Designing a helical minibinder against a bacterial ferredoxin

A phenylalanine, the only one in the target's sequence, lies on the helical face that this binder covers. The target is a bacterial ferredoxin, and the site also offers aliphatic side chains, histidines, acidic residues and an arginine.

Target sequence: MNHQATHTASRSLQACIQMCQDCHTTCLQTLSYCLTQGGEHTEKGHLTTLQDCADICQTSADFMLRESHLHQHTCQACAEICLHCAEHCSKMNDETMQRCADVCRQCAESCREMASMHH

Starting binder, 76 residues: VTLIEILRDDVNEIIEEETSDDLATIIENIDVLAFIIKIIRILNRLTGEVTPEARNVFSRAARSYRRLRRKLERLL

Predicted starting complex, target first:
Amino acid sequence: MNHQATHTASRSLQACIQMCQDCHTTCLQTLSYCLTQGGEHTEKGHLTTLQDCADICQTSADFMLRESHLHQHTCQACAEICLHCAEHCSKMNDETMQRCADVCRQCAESCREMASMHH
Amino acid sequence: VTLIEILRDDVNEIIEEETSDDLATIIENIDVLAFIIKIIRILNRLTGEVTPEARNVFSRAARSYRRLRRKLERLL
């Protein structure tokens, strides 16, 4: 294994950690926003989806931060859950919800790349 | 390869490792099992259905989690 490959993996890992932390933050801020809006923004499936996405993003970041040997599998799960959250948010005609959807898509892409990096 | 198939293989590997008394291995596997249980619960909520395979992986993960928790307590 050469030093360049190891260095590249470390930078990609750190970028994915940051993206997951940003997505976690965004999902919780969006949850708070939804609670202030009421109506369809407080539909239980919608709120639960935001909470689950925030939860998995934090969990995935934790696994990567401690260098778990299974962090690629947690990233696969995070990518799938973030895509579901993005789809849920994008159905609302709301600028805040669209920004959350964009962040979730970016996180899903980053996690998908991390999950497949060594294959 | 589906996420459930990946998690199933992870549970299988952890069950094969249950004979190990290495604390680092036990602690990591407890964390992985907790993650697997969490993910299956989230997926069931998002999809609205519980497949037989997902139920089986969840049950085996939960049982392994409890066995490893008891083992860790005995070793500490």

All structures here are computed models, and the binding outcomes are predictions drawn from them, not measurements.

The binder's second helix runs from target Arg66, across Phe63 and Ile56, to Asp52 and His84. Its first helix lies against target His73, Gln76, Ala77 and Glu80. Each trial mutates the running best, initially the starting binder, and mutations are discarded unless the variant takes over that role.

The first trial puts isoleucine in place of Leu3 and arginine in place of Glu28, which, per the model, probably impairs recognition severely. Leu3 rests on target Gln76, Ala77 and Glu80, while Glu28 forms a salt bridge with target Arg66 and a hydrogen bond with Ser68. The variant has no reliable docked position. Arginine facing arginine could repel.

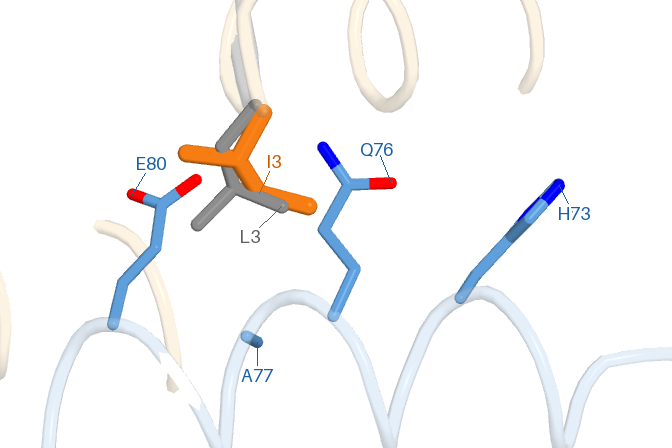
Isoleucine in place of Leu3 near target Gln76, Ala77 and Glu80, with the old side chain gray, the new one orange and target residues blue. These views use one predicted model apiece and draw its polar contacts as dashes; the text counts only contacts that most of the models share.

With asparagine in place of Asp10 and serine in place of Asp31, the binder is predicted to be far looser than the running best. Asp10 hydrogen-bonds to target His73, and Asp31 pairs with target Arg66. Both replacements remove a negative charge, which may explain why the model cannot place the variant confidently.

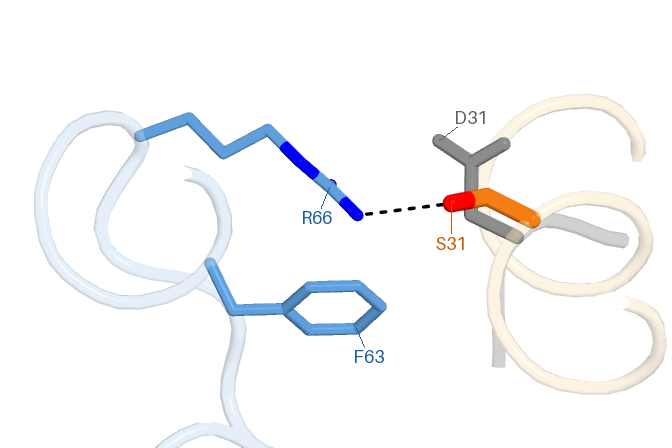
Serine in place of Asp31, beside target Phe63 and Arg66.

Once asparagine is put in place of both Glu28 and Ile42, the predicted interaction is badly undermined. No dependable complex emerges. Asparagine cannot reproduce Glu28's salt bridge to target Arg66, and it is a polar substitute for Ile42, which packs against target Asp52 and Ile81. Either change could be responsible.

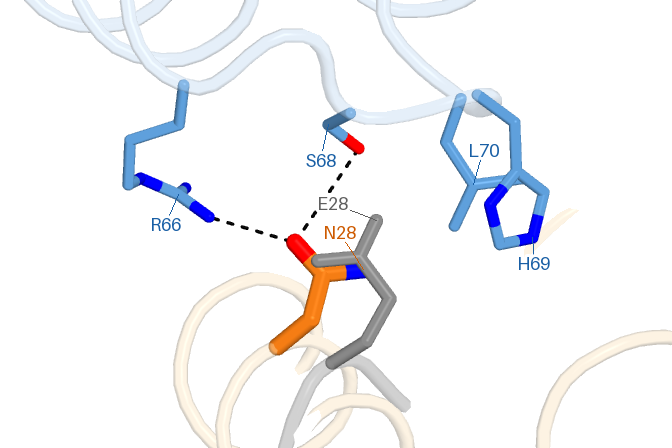
Asparagine in place of Glu28, near target Arg66, Ser68 and His69.

A variant with serine in place of Asp10 and tryptophan in place of Ile39 is expected to associate less readily. Ser10 gives up the hydrogen bond to target His73 and only grazes Leu70. Trp39 keeps target Ala77 but trades Ile56 for Glu80 and Ile81. Binder Leu3 loses its contact with Ala77 and Glu80, perhaps crowded out by the large ring.

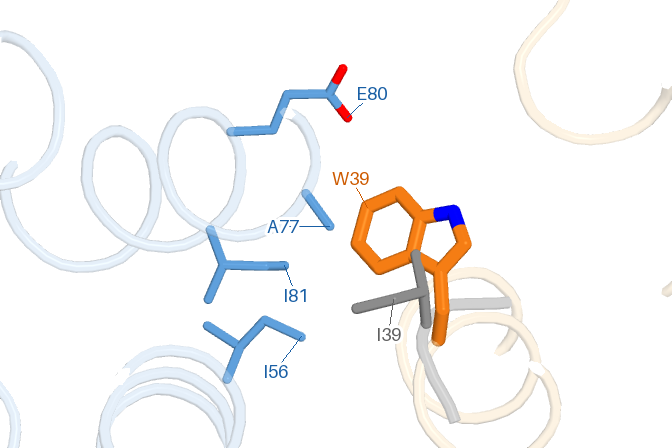
Tryptophan in place of Ile39, among target Ile56, Ala77, Glu80 and Ile81.

The variant carrying aspartate in place of Glu28 and methionine in place of Ile39 shows greatly reduced predicted binding. Asp28 still pairs with target Arg66, and Met39 adds target Ile81 to Ile56 and Ala77. Binder Leu46 slips off target Thr49 and Ile81, but the contacts hardly explain so large a loss.

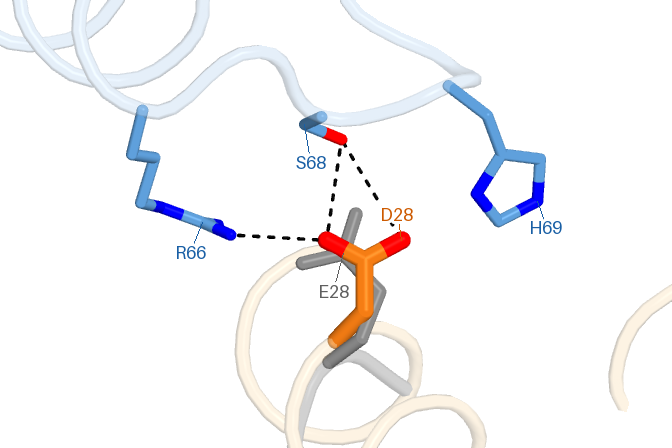
Aspartate in place of Glu28, near target Arg66, Ser68 and His69.

Per the model, aspartate in place of Glu28 together with proline in place of Asp31 probably impairs recognition greatly. The salt bridges to target Arg66 disappear: Asp28 makes no lasting contact, and Pro31 merely brushes target Phe63 and Arg66. Proline also lacks a backbone amide hydrogen and may distort the helix.

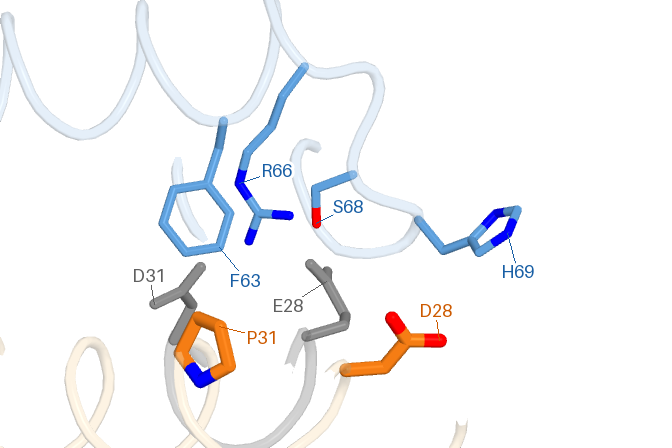
Aspartate in place of Glu28 and proline in place of Asp31, near target Phe63, Arg66 and Ser68.

Proline in place of Val32 and methionine in place of Phe35 give a binder predicted to be much looser. Val32 sits against target Leu70, and Phe35 against target Ile56, Phe63, Thr74 and Ala77. The variant's placement is uncertain. Proline within the main binding helix is a plausible cause, though it is not tested alone.

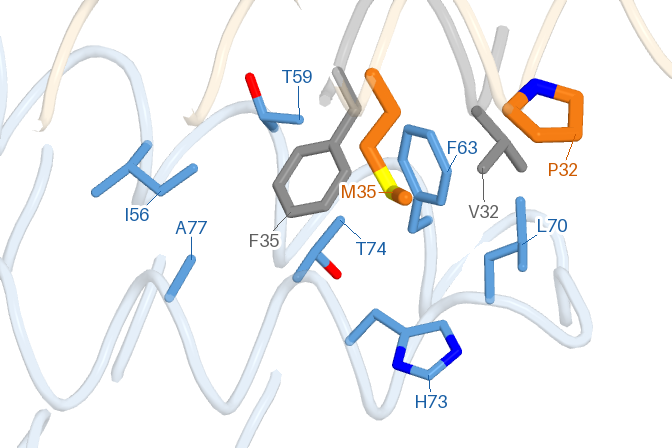
Proline in place of Val32 and methionine in place of Phe35, near target Ile56, Phe63 and Leu70.

With phenylalanine in place of Leu3 and lysine in place of Ile42, the modelled interaction is severely undermined. The model finds no convincing arrangement. Lysine might seem suited to target Asp52, but it brings charge to where Ile42 covers hydrophobic target Ile81. The ring at position 3 may also fit poorly by target Ala77.

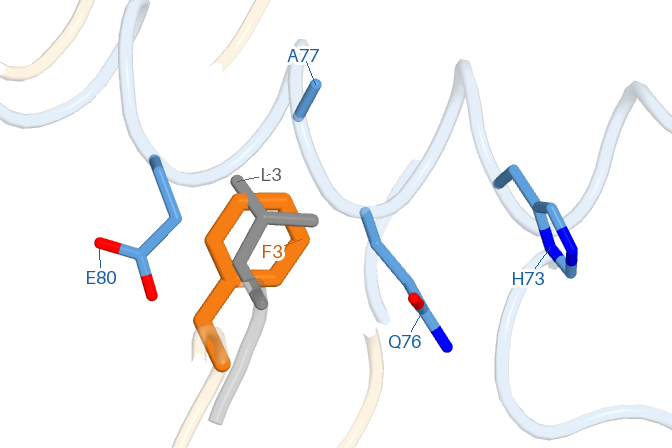
Phenylalanine in place of Leu3, near target Gln76, Ala77 and Glu80.

The variant with valine in place of Ile6 and aspartate in place of Glu28 is predicted to associate less readily. Val6 still touches target His73. The shorter Asp28 keeps the bridge to target Arg66 but lets go of Ser68 and His69, and binder Leu46 loses target Ile81. Retaining the charge evidently does not guarantee the same fit.

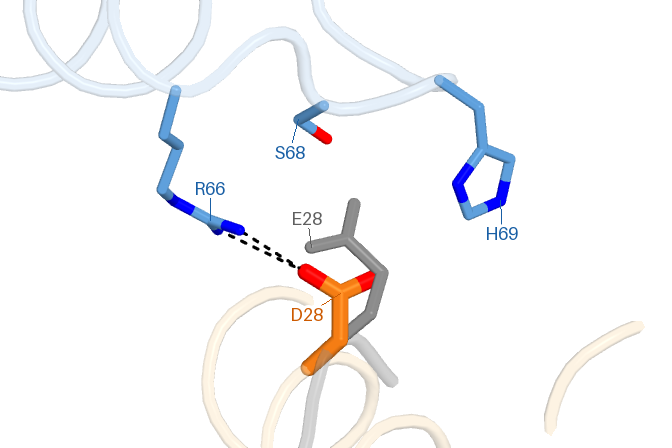
Aspartate in place of Glu28, with target Arg66, Ser68 and His69.

Glutamine in place of Lys38 and serine in place of Ile42 yield sharply reduced predicted binding. Lys38 forms a salt bridge with target Asp55 and a hydrogen bond with Thr59, whereas neutral Gln38 scarcely reaches Asp55. Small, polar Ser42 only skims target Asp52 and Ile81, so charge pairing and packing are lost together.

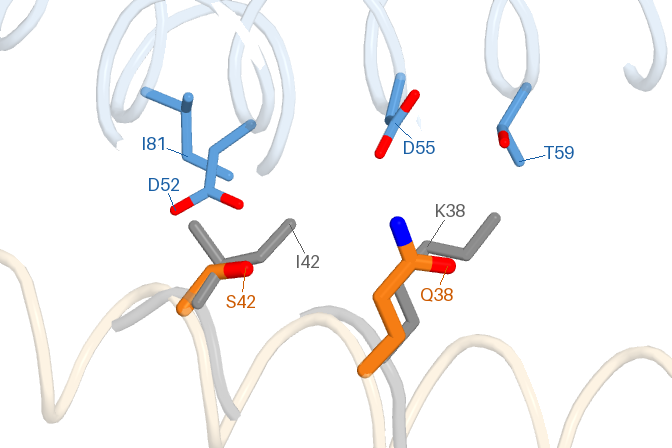
Glutamine in place of Lys38 and serine in place of Ile42, near target Asp52, Asp55, Thr59 and Ile81.

Per the model, lysine in place of Ala34 with methionine in place of Leu46 probably enhances recognition. Position 34 makes no persistent target contact before or after. Met46 keeps target Ile81 and His84 but drops Thr49. Flexible methionine may settle better there, or lysine may complement nearby target acids, but the contacts do not explain the gain. Both mutations enter the running best.

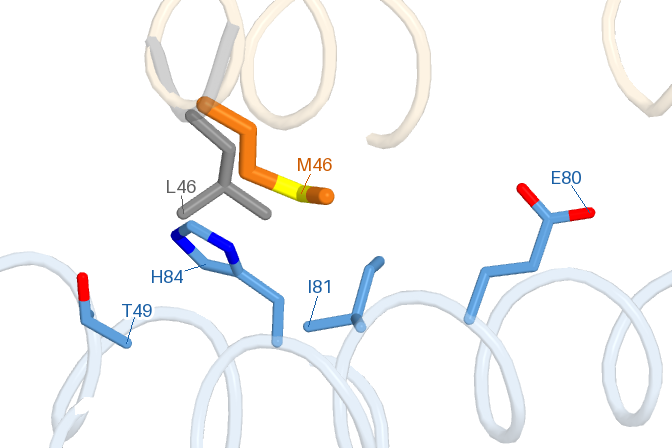
Methionine in place of Leu46, near target Thr49, Ile81 and His84.

With leucine in place of Val32 and tyrosine in place of Arg45, the binder is predicted to be far looser than the running best. Leu32 adds target Phe63 to its contact with Leu70. Tyr45 rests on target Gly45 and forfeits the salt bridge to target Asp52, a loss that may outweigh the added packing.

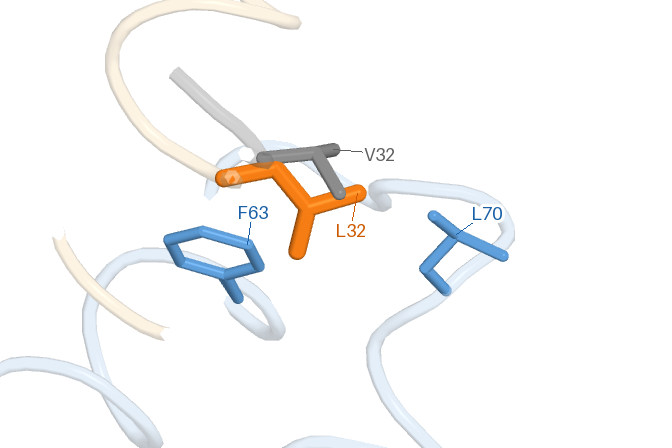
Leucine in place of Val32, beside target Phe63 and Leu70.

Once tyrosine is put in place of Phe35 and aspartate in place of Ile42, the computed interaction is heavily undermined. No trustworthy binding geometry results. Tyrosine adds a hydroxyl to the largely nonpolar patch around target Ile56 and Phe63, while Asp42 would replace packing on target Ile81 with a like charge beside target Asp52.

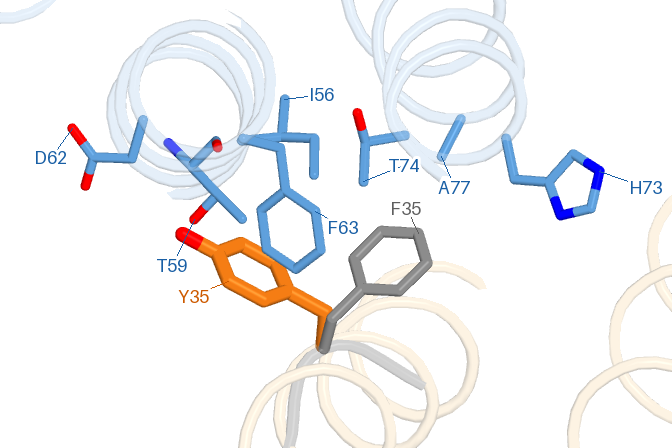
Tyrosine in place of Phe35, overlaid on the earlier design's pose, near target Ile56, Phe63 and Thr74.

A variant with glutamate in place of Ile6 and isoleucine in place of Val32 is expected to associate far less readily. Ile6 packs on target His73, but Glu6 only brushes His73 and Gln76. Ile32 keeps target Leu70, while binder Phe35 shifts from target Ala77 to Thr59. Losing the hydrophobic cover on His73 is a plausible cost.

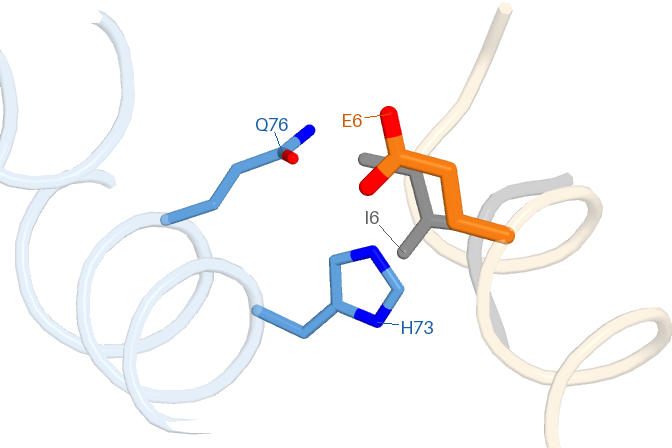
Glutamate in place of Ile6, beside target His73 and Gln76.

The variant with glutamine in place of Leu3 and glutamate in place of Phe35 shows much weaker predicted binding. Gln3 still lies on target Ala77 and Glu80. Glu35 hydrogen-bonds to target Thr59 and keeps Phe63, but leaves Ile56, Thr74 and Ala77. Binder Lys38 loses its bridge to target Asp55, perhaps diverted by the new acid one turn away.

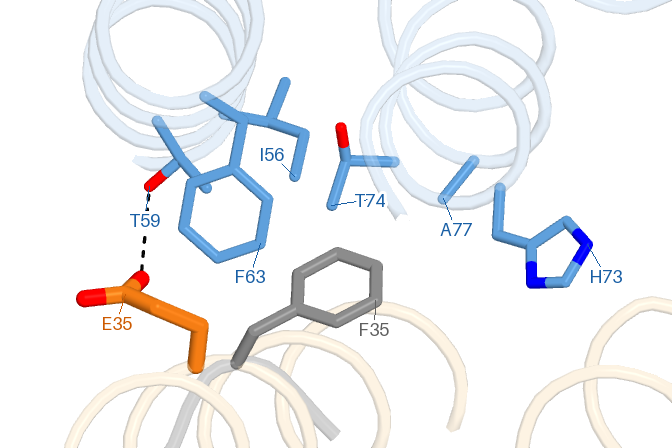
Glutamate in place of Phe35, near target Ile56, Thr59 and Phe63.

Per the model, asparagine in place of Glu28 with isoleucine in place of Met46 probably impairs recognition. Asn28 loses the links to target Arg66 and Ser68, just grazing His69. Branched Ile46 keeps target His84 but no longer reaches Ile81. Both ends of the interface thus give something up.

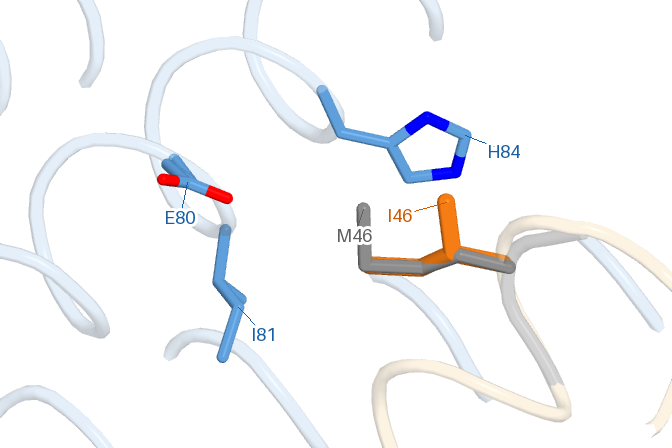
Isoleucine in place of Met46, near target Glu80, Ile81 and His84.

With isoleucine in place of Val32 and alanine in place of Phe35, the binder is predicted to be tighter than the running best. Ile32 spans target Leu70 and Phe63, while Ala35 retains only Phe63. Ile32 did not reach Phe63 in the earlier variant that kept Phe35, so removing the ring may let the helix seat more comfortably. The pair is carried forward.

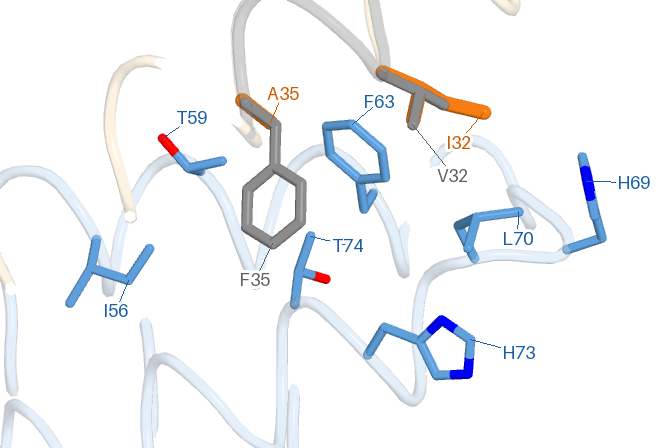
Isoleucine in place of Val32 and alanine in place of Phe35, near target Ile56, Phe63 and Leu70.

Once tryptophan is put in place of Ile39 and serine in place of Met46, the predicted interaction is badly undermined. The model cannot dock the variant reliably. Tryptophan may be too bulky for Ile39's spot between target Ile56 and Ala77, and serine too short to cover target Ile81 and His84.

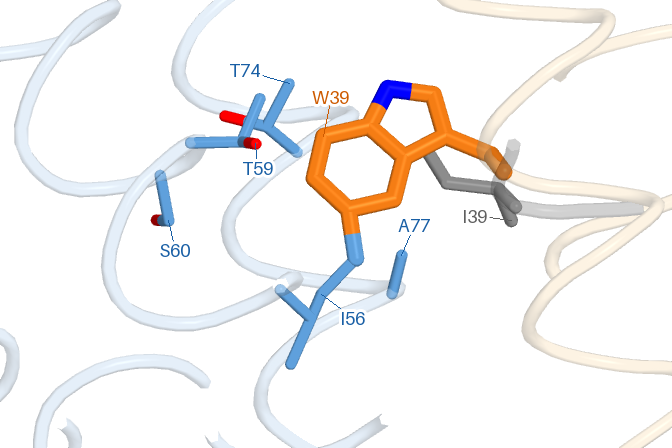
Tryptophan in place of Ile39, near target Ile56, Thr74 and Ala77.

The variant with leucine in place of Ile39 and phenylalanine in place of Arg45 is expected to associate far less readily. Its position on the target is unresolved. Phenylalanine cannot form Arg45's bridge to target Asp52, and leucine changes the shape presented to target Ile56 and Ala77. Their separate costs are unknown.

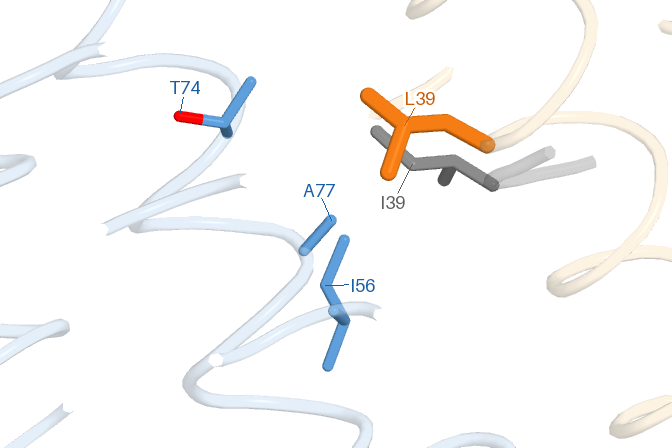
Leucine in place of Ile39, near target Ile56, Thr74 and Ala77.

The best design overall carries Ile32, Lys34, Ala35 and Met46. It has a confidently modelled interface and is predicted to bind far better than the starting binder.

Final binder: VTLIEILRDDVNEIIEEETSDDLATIIENIDILKAIIKIIRILNRMTGEVTPEARNVFSRAARSYRRLRRKLERLL

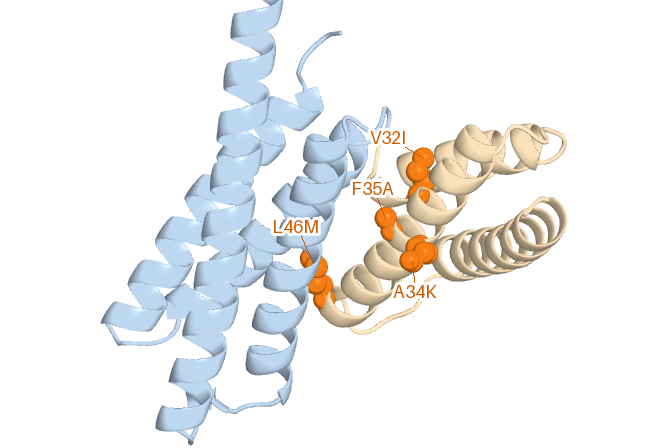
The final complex, with the target pale blue, the binder pale orange and side chains that differ from the start as orange spheres.

Because mutations come in pairs, preferences at single positions remain inferences. The predictions favor a nonpolar strip along the binder's second helix: Ile32 with a small Ala35 against target Leu70 and Phe63, Ile39 against target Ile56 and Ala77, and Ile42 and Met46 around target Ile81. They favor matched charges alongside it, with Glu28 and Asp31 facing target Arg66, Lys38 facing target Asp55, and Arg45 facing target Asp52. Lys34 accompanies a predicted gain without steadily touching the target. On the first helix, they favor keeping Leu3 by target Ala77, and Ile6 and Asp10 at target His73.

The predictions argue against proline in the binding helix, polar or charged residues at 42, tryptophan at 39, tyrosine or glutamate at 35, and removing any of the salt bridges. Even conservative swaps at 28 and 39 appear only in variants predicted to bind more weakly.